The target is a DUF1934 domain-containing protein from Staphylococcaceae, possibly a single domain of it. Its site is a face of beta strands and adjoining loops, mixing aromatic and aliphatic side chains with charged ones. The binder is an antibody Fv.

Target sequence: MDKKETMYRINQVVDMNGERKRYEQTVTAEVLERKDRYLRYTEQLDDYEIDVVMRVGDDFIKIQRRGIINMNFHFQQGETTDTFYESPAGKHHFRINTIVLDIGEVAIEIRYELYDHNGKLGDYHYKIRKVG

Starting Fv: VH: EVQLQQSGPDLVKPGASVKISCKTSGYTLTNSELHWVKQSHGKSLEWIGGIIPKFESTSYNQKFKDKATMTVDKSSSTGYMELRSLTSEDSAVYYCTRFPFTITKDKLDSYWGQGTLVTVSS VL: DIQMTQTTSSLSASLGDRVTITCSASQGINDFLNWYQQKPDGTVKLLIYYASKLASGVPSRFSGSGSGTDYSLTISNLEPEDIATYYCQQADTDPNTFGGGTKLEIK

Folding the sequences together gives this model.
Amino acid sequence: MDKKETMYRINQVVDMNGERKRYEQTVTAEVLERKDRYLRYTEQLDDYEIDVVMRVGDDFIKIQRRGIINMNFHFQQGETTDTFYESPAGKHHFRINTIVLDIGEVAIEIRYELYDHNGKLGDYHYKIRKVG
Amino acid sequence: EVQLQQSGPDLVKPGASVKISCKTSGYTLTNSELHWVKQSHGKSLEWIGGIIPKFESTSYNQKFKDKATMTVDKSSSTGYMELRSLTSEDSAVYYCTRFPFTITKDKLDSYWGQGTLVTVSS
Amino acid sequence: DIQMTQTTSSLSASLGDRVTITCSASQGINDFLNWYQQKPDGTVKLLIYYASKLASGVPSRFSGSGSGTDYSLTISNLEPEDIATYYCQQADTDPNTFGGGTKLEIK
């Protein structure tokens, strides 16, 4: 069992309704190597911090956000998976269609489409890269 | 300080449309769920629907899906609800209300607008 | 739709009393239950979420309890500003639905 803290840069591109938005932040992740690689870090979202556990398998990634609101993403190359978001205001069902899942030693790249019951919401590009 | 400021009261004719605004301040609109609620005079509250501005994802009460359209303008931090084909049964106070989209395990803040009275003349 | 029933539509109590308002769901709602206070001027505010969690800025004399289909809001040590109508709301199953309300009056 090998545990260490490593800095990662997270880049996100959201393409929705013809508008593209870019987001960048740096996090310090606790990395645990077992059968799968686990990254534990805190993301900043406006005034809030969110605890994140990313499980990196051979051909999939699962992201769990922990807190009063639980949101789980499952990325599997070429597959559409379900994801749910819950709050005191209600339950929401989304679907993720994973277009690109590139899992490397120092960088992970995910390109996906997000859907709700009405159809496609947008195109998303998520990249997490080791900095130091 | 978080506030939801709704547009003022409207007197409208049957068959017309009205668009109610809900301007938010003191938080980021994309970090919110915005919900709309109807209260007819002397009656309980009815959920119309909700929108998640980050994804522009909408859910409607089936009763209102042909009546209401919810939208957001992220640049002005304003949510909108349009009511169409108005009848006297649409006369009510309409509220917008906000929940944080993503929150910590600590305190939850939820805010309501002051309400918008819509009166449909007979 | 899930029907939310508040069997008591109006309730009178004295200052300092302990008051319990009940709310029943037509099926289990997995603690996805909110309590709201609507003052006579129309101002609405969240008191309780997830059946028992106190919302920000709400006095500790308010508490929520229950599970499954049966839920309660309790106000200990009733104060004059508690004159209001209290609504429960389930958010487990679309569409979200509200109870009929319980109007609290002080003797």
């Amino acid at each position: 069992m090998d545990k260490k803290e490593t800095m990662y840069r997270i880049n996100q591109v959201v393409d929705m309704n013809g508008e593209r938005k870019r987001y960048e932040q740096t996090v310090t992740a606790e990395v645990l190597e077992r059968k799968d690689r686990y990254l534990r870090y805190t993301e900043q979202l406006d005034d809030y911090e969110i605890d994140v556990v990313m499980r990196v398998g051979d051909d999939f990634i699962k992201i769990q956000r922990r807190g009063i609101i639980n949101m789980n993403f499952h990325f599997q190359q070429g597959e559409t998976t379900d994801t749910f978001y819950e709050s005191p205001a209600g339950k929401h069902h989304f679907r993720i269609n994973t277009i690109v899942l590139d899992i490397g030693e120092v960088a992970i790249e995910i390109r996906y489409e997000l859907y709700d019951h009405n159809g496609k919401l947008g195109d998303y590009h998520y990249k997490i890269r080791k900095v130091g | 300080e978080v506030q939801l400021q709704q547009s003022g009261p409207d007197l409208v004719k049957p068959g017309a449309s009205v668009k109610i605004s809900c301007k938010t301040s003191g938080y980021t609109l994309t970090n919110s769920e915005l919900h709309w609620v109807k209260q007819s005079h002397g009656k309980s509250l009815e959920w119309i629907g909700g929108i998640i501005p980050k994804f522009e994802s909408t859910s409607y009460n089936q009763k209102f899906k042909d009546k209401a359209t919810m939208t957001v303008d992220k640049s002005s931090s304003t949510g909108y609800m349009e009511l169409r084909s108005l009848t006297s049964e649409d006369s009510a106070v309409y509220y917008c209300t906000r929940f944080p989209f993503t929150i910590t395990k600590d305190k939850l803040d939820s805010y309501w607008g002051q309400g918008t009275l819509v009166t449909v003349s007979s | 739709d899930i029907q939310m029933t508040q069997t008591t539509s109006s309730l009178s109590a004295s200052l300092g009393d302990r008051v319990t308002i009940t709310c029943s769901a037509s099926q289990g709602i997995n603690d996805f239950l909110n309590w709201y206070q609507q003052k006579p001027d129309g101002t609405v505010k969240l008191l309780i979420y997830y059946a028992s969690k106190l919302a920000s800025g709400v006095p500790s004399r308010f508490s929520g309890s229950g599970s499954g289909t049966d839920y309660s809001l309790t106000i200990s040590n009733l104060e004059p500003e508690d004159i209001a109508t209290y609504y429960c709301q389930q958010a487990d199953t679309d569409p979200n639905t509200f109870g009929g309300g319980t109007k609290l009056e002080i003797k």

All structures and binding outcomes here are computer predictions, not measurements. Numbering runs sequentially along each chain, not by an antibody scheme. Binder residues are marked VH or VL, and unmarked residues are the target's. Each variant is compared with the parent sequence, the best design up to that point.

What happens with VH Asn31Gly+Phe55Pro and VL Tyr49Arg? VH Asn31 rests against Tyr48, VH Phe55 against Met71, Phe94 and Leu114, and VL Tyr49 against Pro88. Predicted binding is sharply reduced, and no reliable pose emerges. Taking an aromatic ring off a hydrophobic patch is a plausible cause, though all three substitutions remove a contacting side chain.

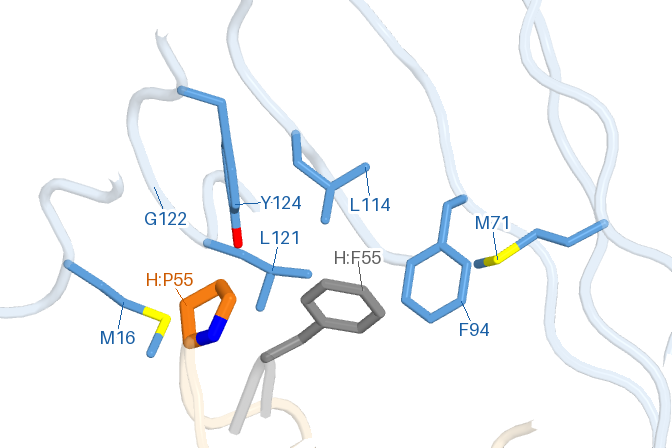
VH Phe55Pro laid onto the parent pose near Met71, Phe94 and Leu114, with the old side chain gray, the new one orange and target residues blue. In every panel, a dashed line is a polar contact in that particular model; the text counts only contacts that most of the models share.

How about VH Lys105Leu with VL Phe32Leu+Tyr50Ile? VH Lys105 has no stable contact, VL Phe32 lies against Lys91, and VL Tyr50 covers Ser87 and Pro88. The variant is a poorer predicted binder and docks differently. VH Leu105 meets Gln12, Val14 and Tyr23, while both new VL residues lie by Arg66. The smaller side chains may hold the original site less well.

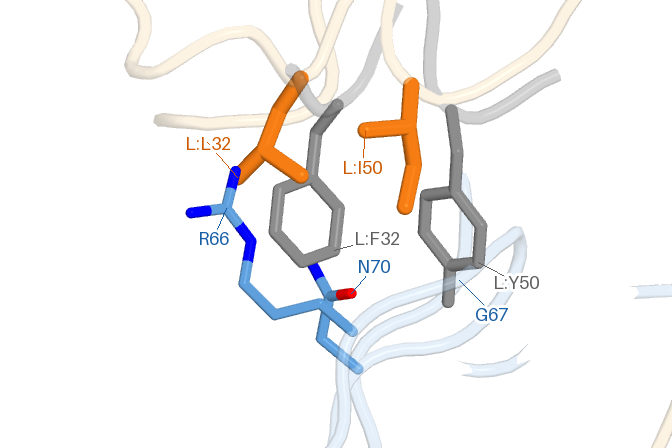
VL Phe32Leu+Tyr50Ile by Arg66, Gly67 and Asn70, with the parent laid onto the new pose.

What follows from VH Ile52Pro+Phe101Gly and VL Tyr49Trp? VH Ile52 touches His92, VH Phe101 contacts Tyr85 and hydrogen-bonds to it through its backbone, and VL Tyr49 meets Pro88. These substitutions are predicted to impair binding severely, leaving no trustworthy pose. Proline restricts a backbone and glycine loosens it, so either VH loop may lose its shape.

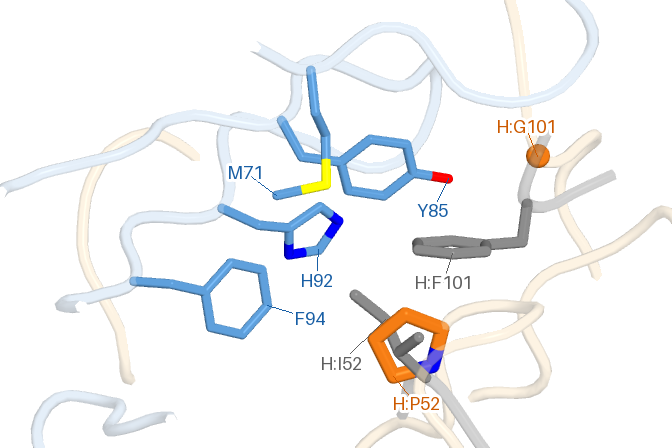
VH Ile52Pro+Phe101Gly near Tyr85, His92 and Phe94.

Where do VH Ser57Glu+Phe101Leu and VL Tyr49Met lead? VH Ser57 sits against Phe94 and Leu121 and hydrogen-bonds to Asp116, while the other two touch Tyr85 and Pro88 respectively. Predicted binding is essentially unchanged, although the pose differs. VH Glu57 bonds to Asn118 but lies near the like charge of Asp116. Broader packing may compensate, with VH Leu101 on Tyr85, His92 and Phe94, and VL Met49 on Tyr48, Ile68 and Pro88.

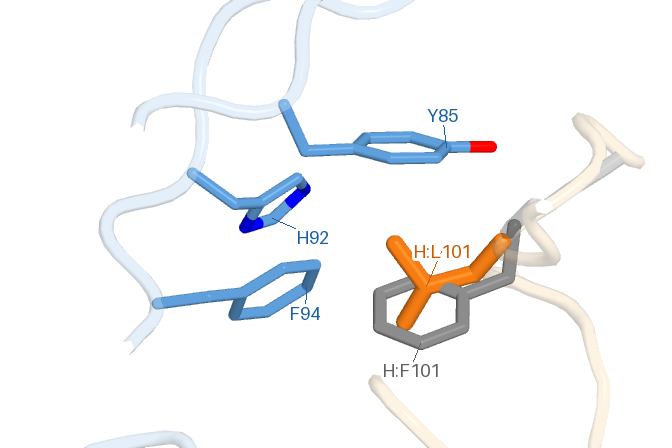
VH Phe101Leu by Tyr85, His92 and Phe94, with the parent laid onto the new pose.

What do VH Ser57Ala and VL Tyr50Arg+Ala91Gly do? The old residues supply the Asp116 hydrogen bond and the contacts with Ser87, Pro88 and Ala89. Predicted binding is reduced, and the pose shifts. VH Ala57 keeps its packing but has no hydroxyl for Asp116. VL Arg50 pairs with Glu86 and VL Gly91 makes a backbone bond with Lys91, apparently too little to repay the losses.

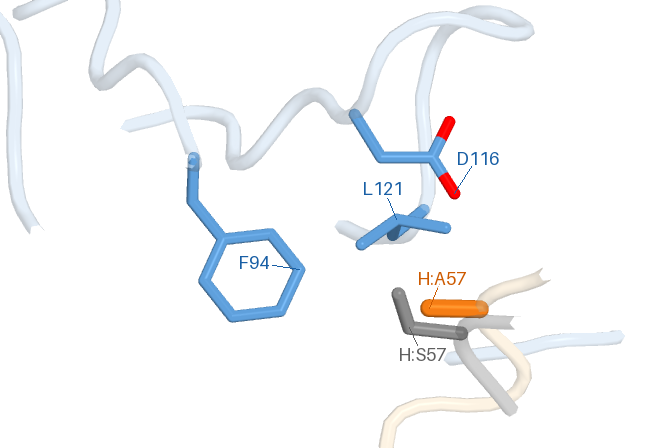
VH Ser57Ala near Phe94, Asp116 and Leu121.

And VH Thr28Ser+Ile103Pro+Thr104Ile? VH Thr28 hydrogen-bonds to Asp46, VH Ile103 touches Ile68, and VH Thr104 has no lasting partner. Predicted binding stays about level. VH Ser28 preserves the bond, VH Pro103 meets Ile50 and Arg65, and VH Ile104 takes over Ile68 and adds Tyr48. The loop seems to trade one hydrophobic contact for another.

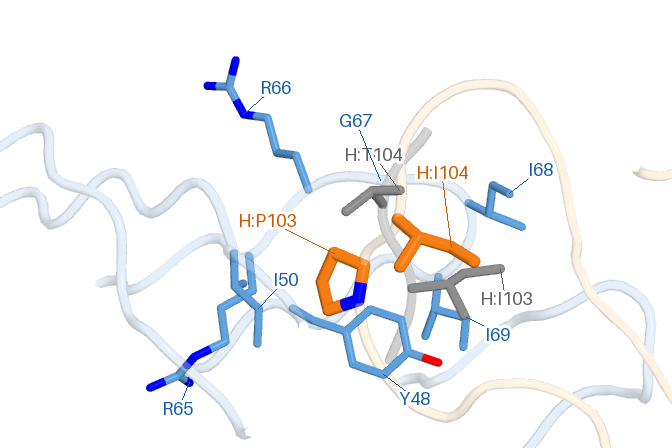
VH Ile103Pro+Thr104Ile among Tyr48, Ile50, Arg65 and Ile68.

What comes of VH Thr28Ala+Phe99Ile with VL Tyr50Trp? VH Thr28 binds Asp46, VH Phe99 covers Pro88 and Ala89, and VL Tyr50 covers Ser87 and Pro88. The variant is neither a better nor a poorer predicted binder. VH Ala28 only grazes Asp46, but VH Ile99 and VL Trp50 keep the old contacts, and the tryptophan bonds to the Ser87 backbone. Preserving the cover over this loop may be enough.

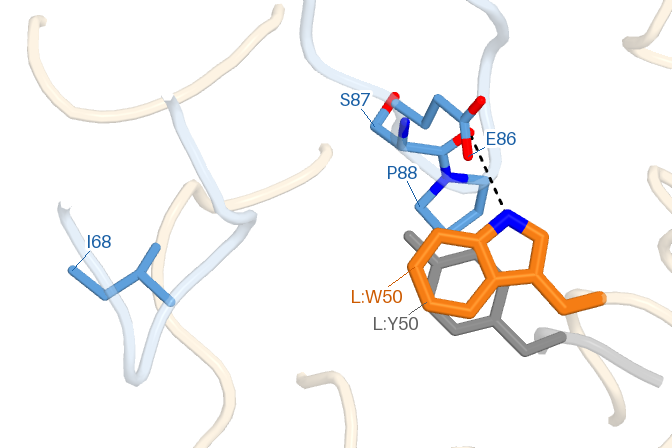
VL Tyr50Trp beside Ile68, Ser87 and Pro88.

How does the interface take VH Ile52Thr+Phe101Trp and VL Phe32Leu? The old side chains touch His92, Tyr85 and Lys91 respectively. Predicted binding is greatly reduced. VH Thr52 scarcely reaches His92, VH Trp101 contacts Ile69 and Tyr85 without the backbone bond, and VL Leu32 touches Glu86 and Lys91. Weaker packing on His92 may contribute, but the blame cannot be divided.

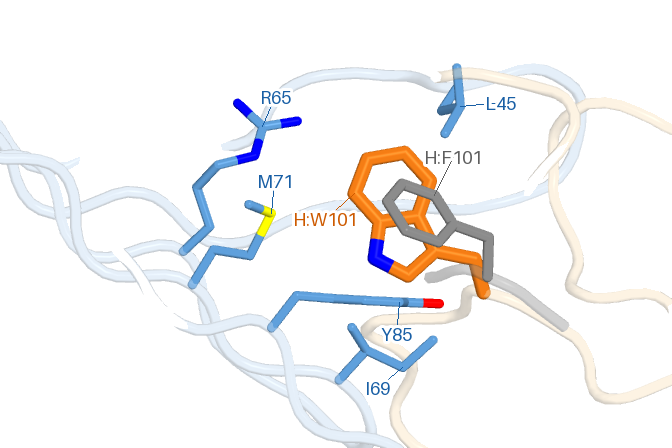
VH Phe101Trp near Ile69, Met71 and Tyr85.

What of VH Ser59Pro+Phe101Leu with VL Tyr49Phe? VH Ser59 brushes His117, VH Phe101 holds Tyr85, and VL Tyr49 meets Pro88. The combination is predicted to impair binding. VH Leu101 touches Ile68, Ile69 and Tyr85, and VL Phe49 keeps Pro88. However, VH Ser57 loses Leu121 and VH Thr58 loses a bond to Asn118. Since VH Leu101 was tolerated earlier, the nearby proline may be disturbing CDR-H2.

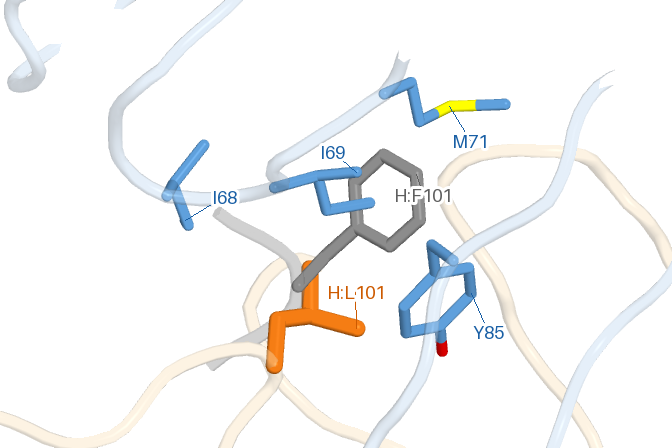
VH Phe101Leu near Ile68, Ile69 and Tyr85.

What results from VH Leu29Ser+Asn31Phe+Ile103Leu? VH Leu29 has no persistent contact, VH Asn31 touches Tyr48, and VH Ile103 touches Ile68. Predicted binding is improved, and this variant becomes the parent sequence. VH Phe31 spreads across Leu45, Asp46, Ile69 and Tyr85, while VH Ser29 and the backbone of VH Thr30 bond to Asp46. These gains probably outweigh what VH Leu103 gives up at Ile68 and the bonds VH Glu33 loses to Tyr85 and Ser87.

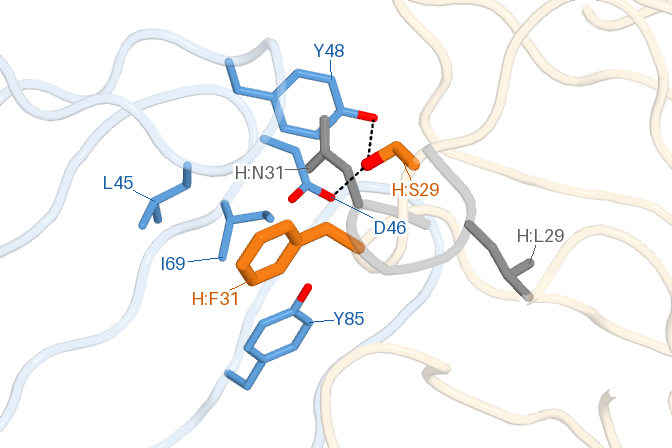
VH Leu29Ser+Asn31Phe by Leu45, Asp46, Ile69 and Tyr85.

How does this parent respond to VH Ser32Leu+Ser57Glu and VL Tyr50Leu? VH Ser32 has no regular partner, VH Ser57 bonds to Asp116, and VL Tyr50 lies over Ser87 and Pro88. The variant is a much poorer predicted binder, with no dependable pose. Repulsion from Asp116 is possible, but VH Glu57 was tolerated in another pose, so the leucines may matter as much.

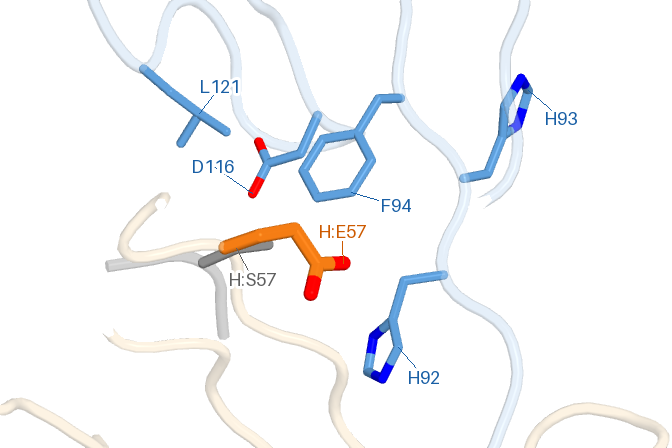
VH Ser57Glu near Phe94, Asp116 and Leu121.

What about VL Tyr49His+Tyr50Trp+Asp92Lys? Both tyrosines contact Pro88, and VL Asp92 forms a salt bridge with Lys91. Predicted binding is steeply reduced, and all three new side chains make only glancing contact. VL Trp50 was acceptable before, which points toward the histidine or toward placing a positive charge near Lys91.

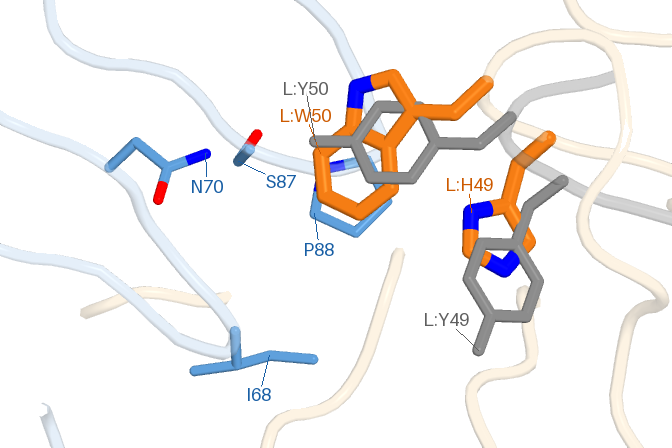
VL Tyr49His+Tyr50Trp near Ile68, Ser87 and Pro88.

What is the effect of VH Ile52Leu+Phe55Ile and VL Tyr50Phe? VH Ile52 touches Tyr85 and His92, VH Phe55 touches Tyr85, Phe94 and Leu114, and VL Tyr50 covers Ser87 and Pro88. The set is predicted to impair binding heavily, and the pose moves. VH Leu52 just skims Asp116, VH Ile55 reaches only Leu121, and VL Phe50 leaves Pro88. Side-chain shape seems to matter here beyond hydrophobicity.

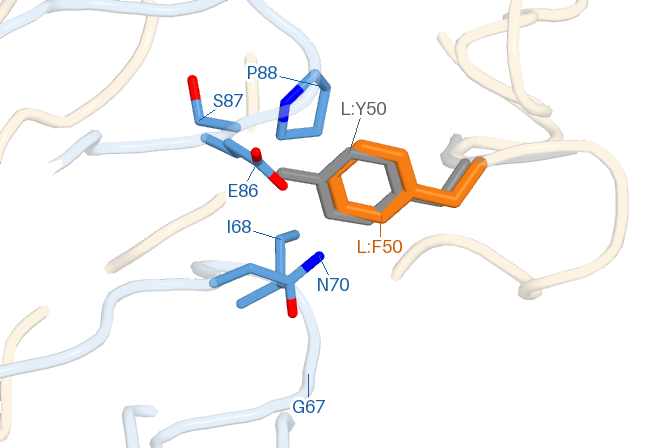
VL Tyr50Phe by Ile68, Asn70, Glu86 and Ser87, with the parent laid onto the new pose.

What happens under VH Phe31Asn+Pro100Ile and VL Asn96Lys? VH Phe31 spans Leu45, Asp46, Ile69 and Tyr85, VH Pro100 contacts Tyr48 and Ser87, and VL Asn96 bonds to the Ala89 backbone. Predicted binding is little changed. VH Asn31 makes faint contact and VH Ile100 none that lasts. New hydrogen bonds may compensate: VL Lys96 to the Lys91 backbone, VH Glu33 to Ser87, and VH Ser57 to His92. VH Phe31 therefore looks dispensable in this setting.

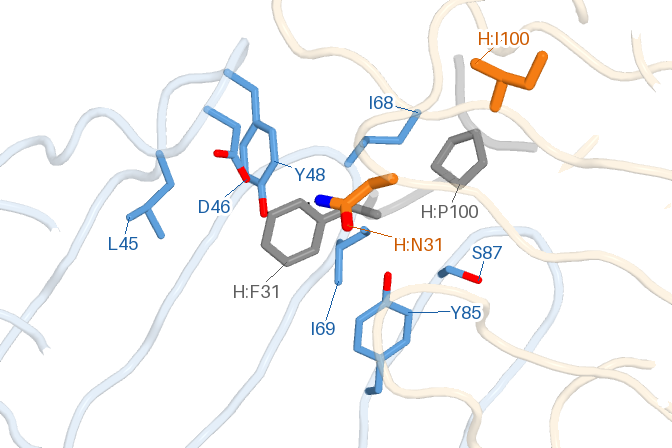
VH Phe31Asn+Pro100Ile near Leu45, Tyr48, Tyr85 and Ser87.

Where do VH Glu33Lys+Thr102Leu and VL Ala91Gln take the design? VH Glu33 touches Ala89 and bonds to His92, VH Thr102 meets Tyr48, and VL Ala91 lightly brushes the stretch from Pro88 to Lys91. Predicted binding is drastically reduced, with no credible pose. Reversing the charge beside His92 is a likely cause, and the bulkier glutamine may crowd the loop.

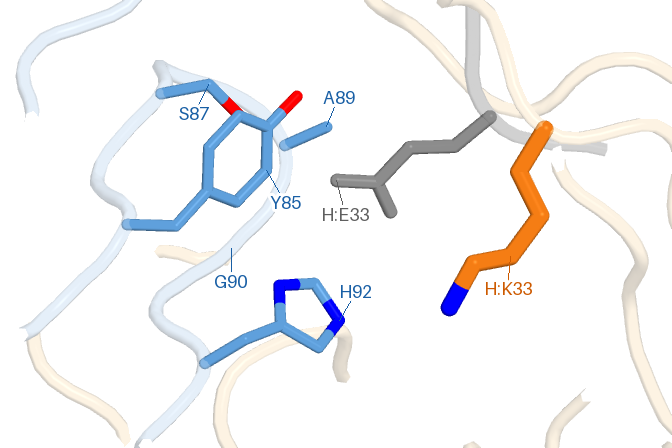
VH Glu33Lys near Ser87, Ala89 and His92.

How do VH Thr30Ser and VL Phe32Ser+Asp94Glu fare? VH Thr30 bonds to Asp46, VL Phe32 lies against Glu86 and Lys91, and VL Asp94 hardly reaches Lys91. The variant is a better predicted binder and becomes the parent sequence. VH Ser30 still holds Asp46, and the longer VL Glu94 bonds to His92. VH Lys54 and VH Lys105 gain salt bridges to Asp46 and Glu49. These polar gains seem to outweigh the lost VL Phe32 contacts and the broken bridge between VL Asp92 and Lys91.

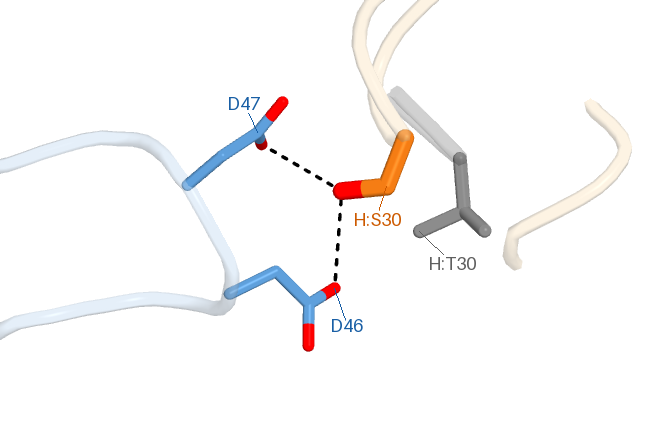
VH Thr30Ser beside Asp46 and Asp47.

This variant is the best overall, and a far better predicted binder than the start. It carries VH Leu29Ser+Thr30Ser+Asn31Phe+Ile103Leu and VL Phe32Ser+Asp94Glu.

Final Fv: VH: EVQLQQSGPDLVKPGASVKISCKTSGYTSSFSELHWVKQSHGKSLEWIGGIIPKFESTSYNQKFKDKATMTVDKSSSTGYMELRSLTSEDSAVYYCTRFPFTLTKDKLDSYWGQGTLVTVSS VL: DIQMTQTTSSLSASLGDRVTITCSASQGINDSLNWYQQKPDGTVKLLIYYASKLASGVPSRFSGSGSGTDYSLTISNLEPEDIATYYCQQADTEPNTFGGGTKLEIK

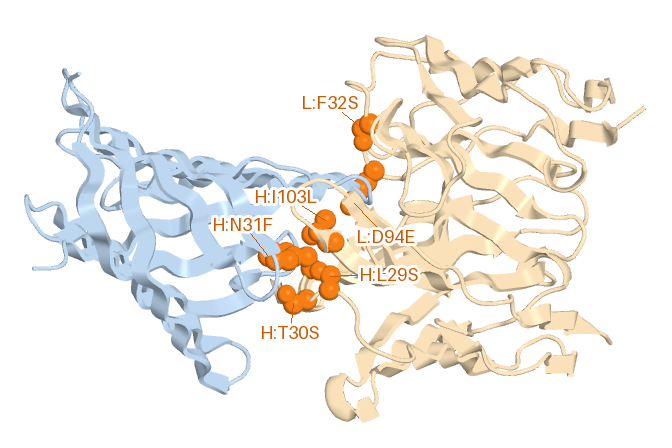
The final complex, with the target pale blue, the binder pale orange and side chains that differ from the start as orange spheres.

So what does this target want? No substitution was tested alone, so the evidence concerns combinations. The predictions favor an aromatic VH Phe55 on Tyr85, Phe94 and Leu114, with a branched VH Ile52 against His92 and a small hydroxyl at VH 57 for Asp116. They favor hydrophobic cover on Pro88 and Ala89, supplied by VH Phe99, VH Leu108, VL Tyr49 and VL Tyr50. VH Phe31 and VH Leu103 add more replaceable packing around Tyr48.

Around these patches they favor matched polar groups: glutamates at VH 33 and VL 94 for His92, VH Ser30 and VH Lys54 for Asp46, and VH Lys105 for Glu49 and Asp51. VL Asn34 and VL Asn96 bond to the backbone of Pro88 and Ala89.

The predictions argue against proline in CDR-H2, replacing VH Ile52 or VH Phe55, non-aromatic residues at VL 50, and lysine at VH 33 or VL 92. Every variant containing one of these is a poorer predicted binder than its parent.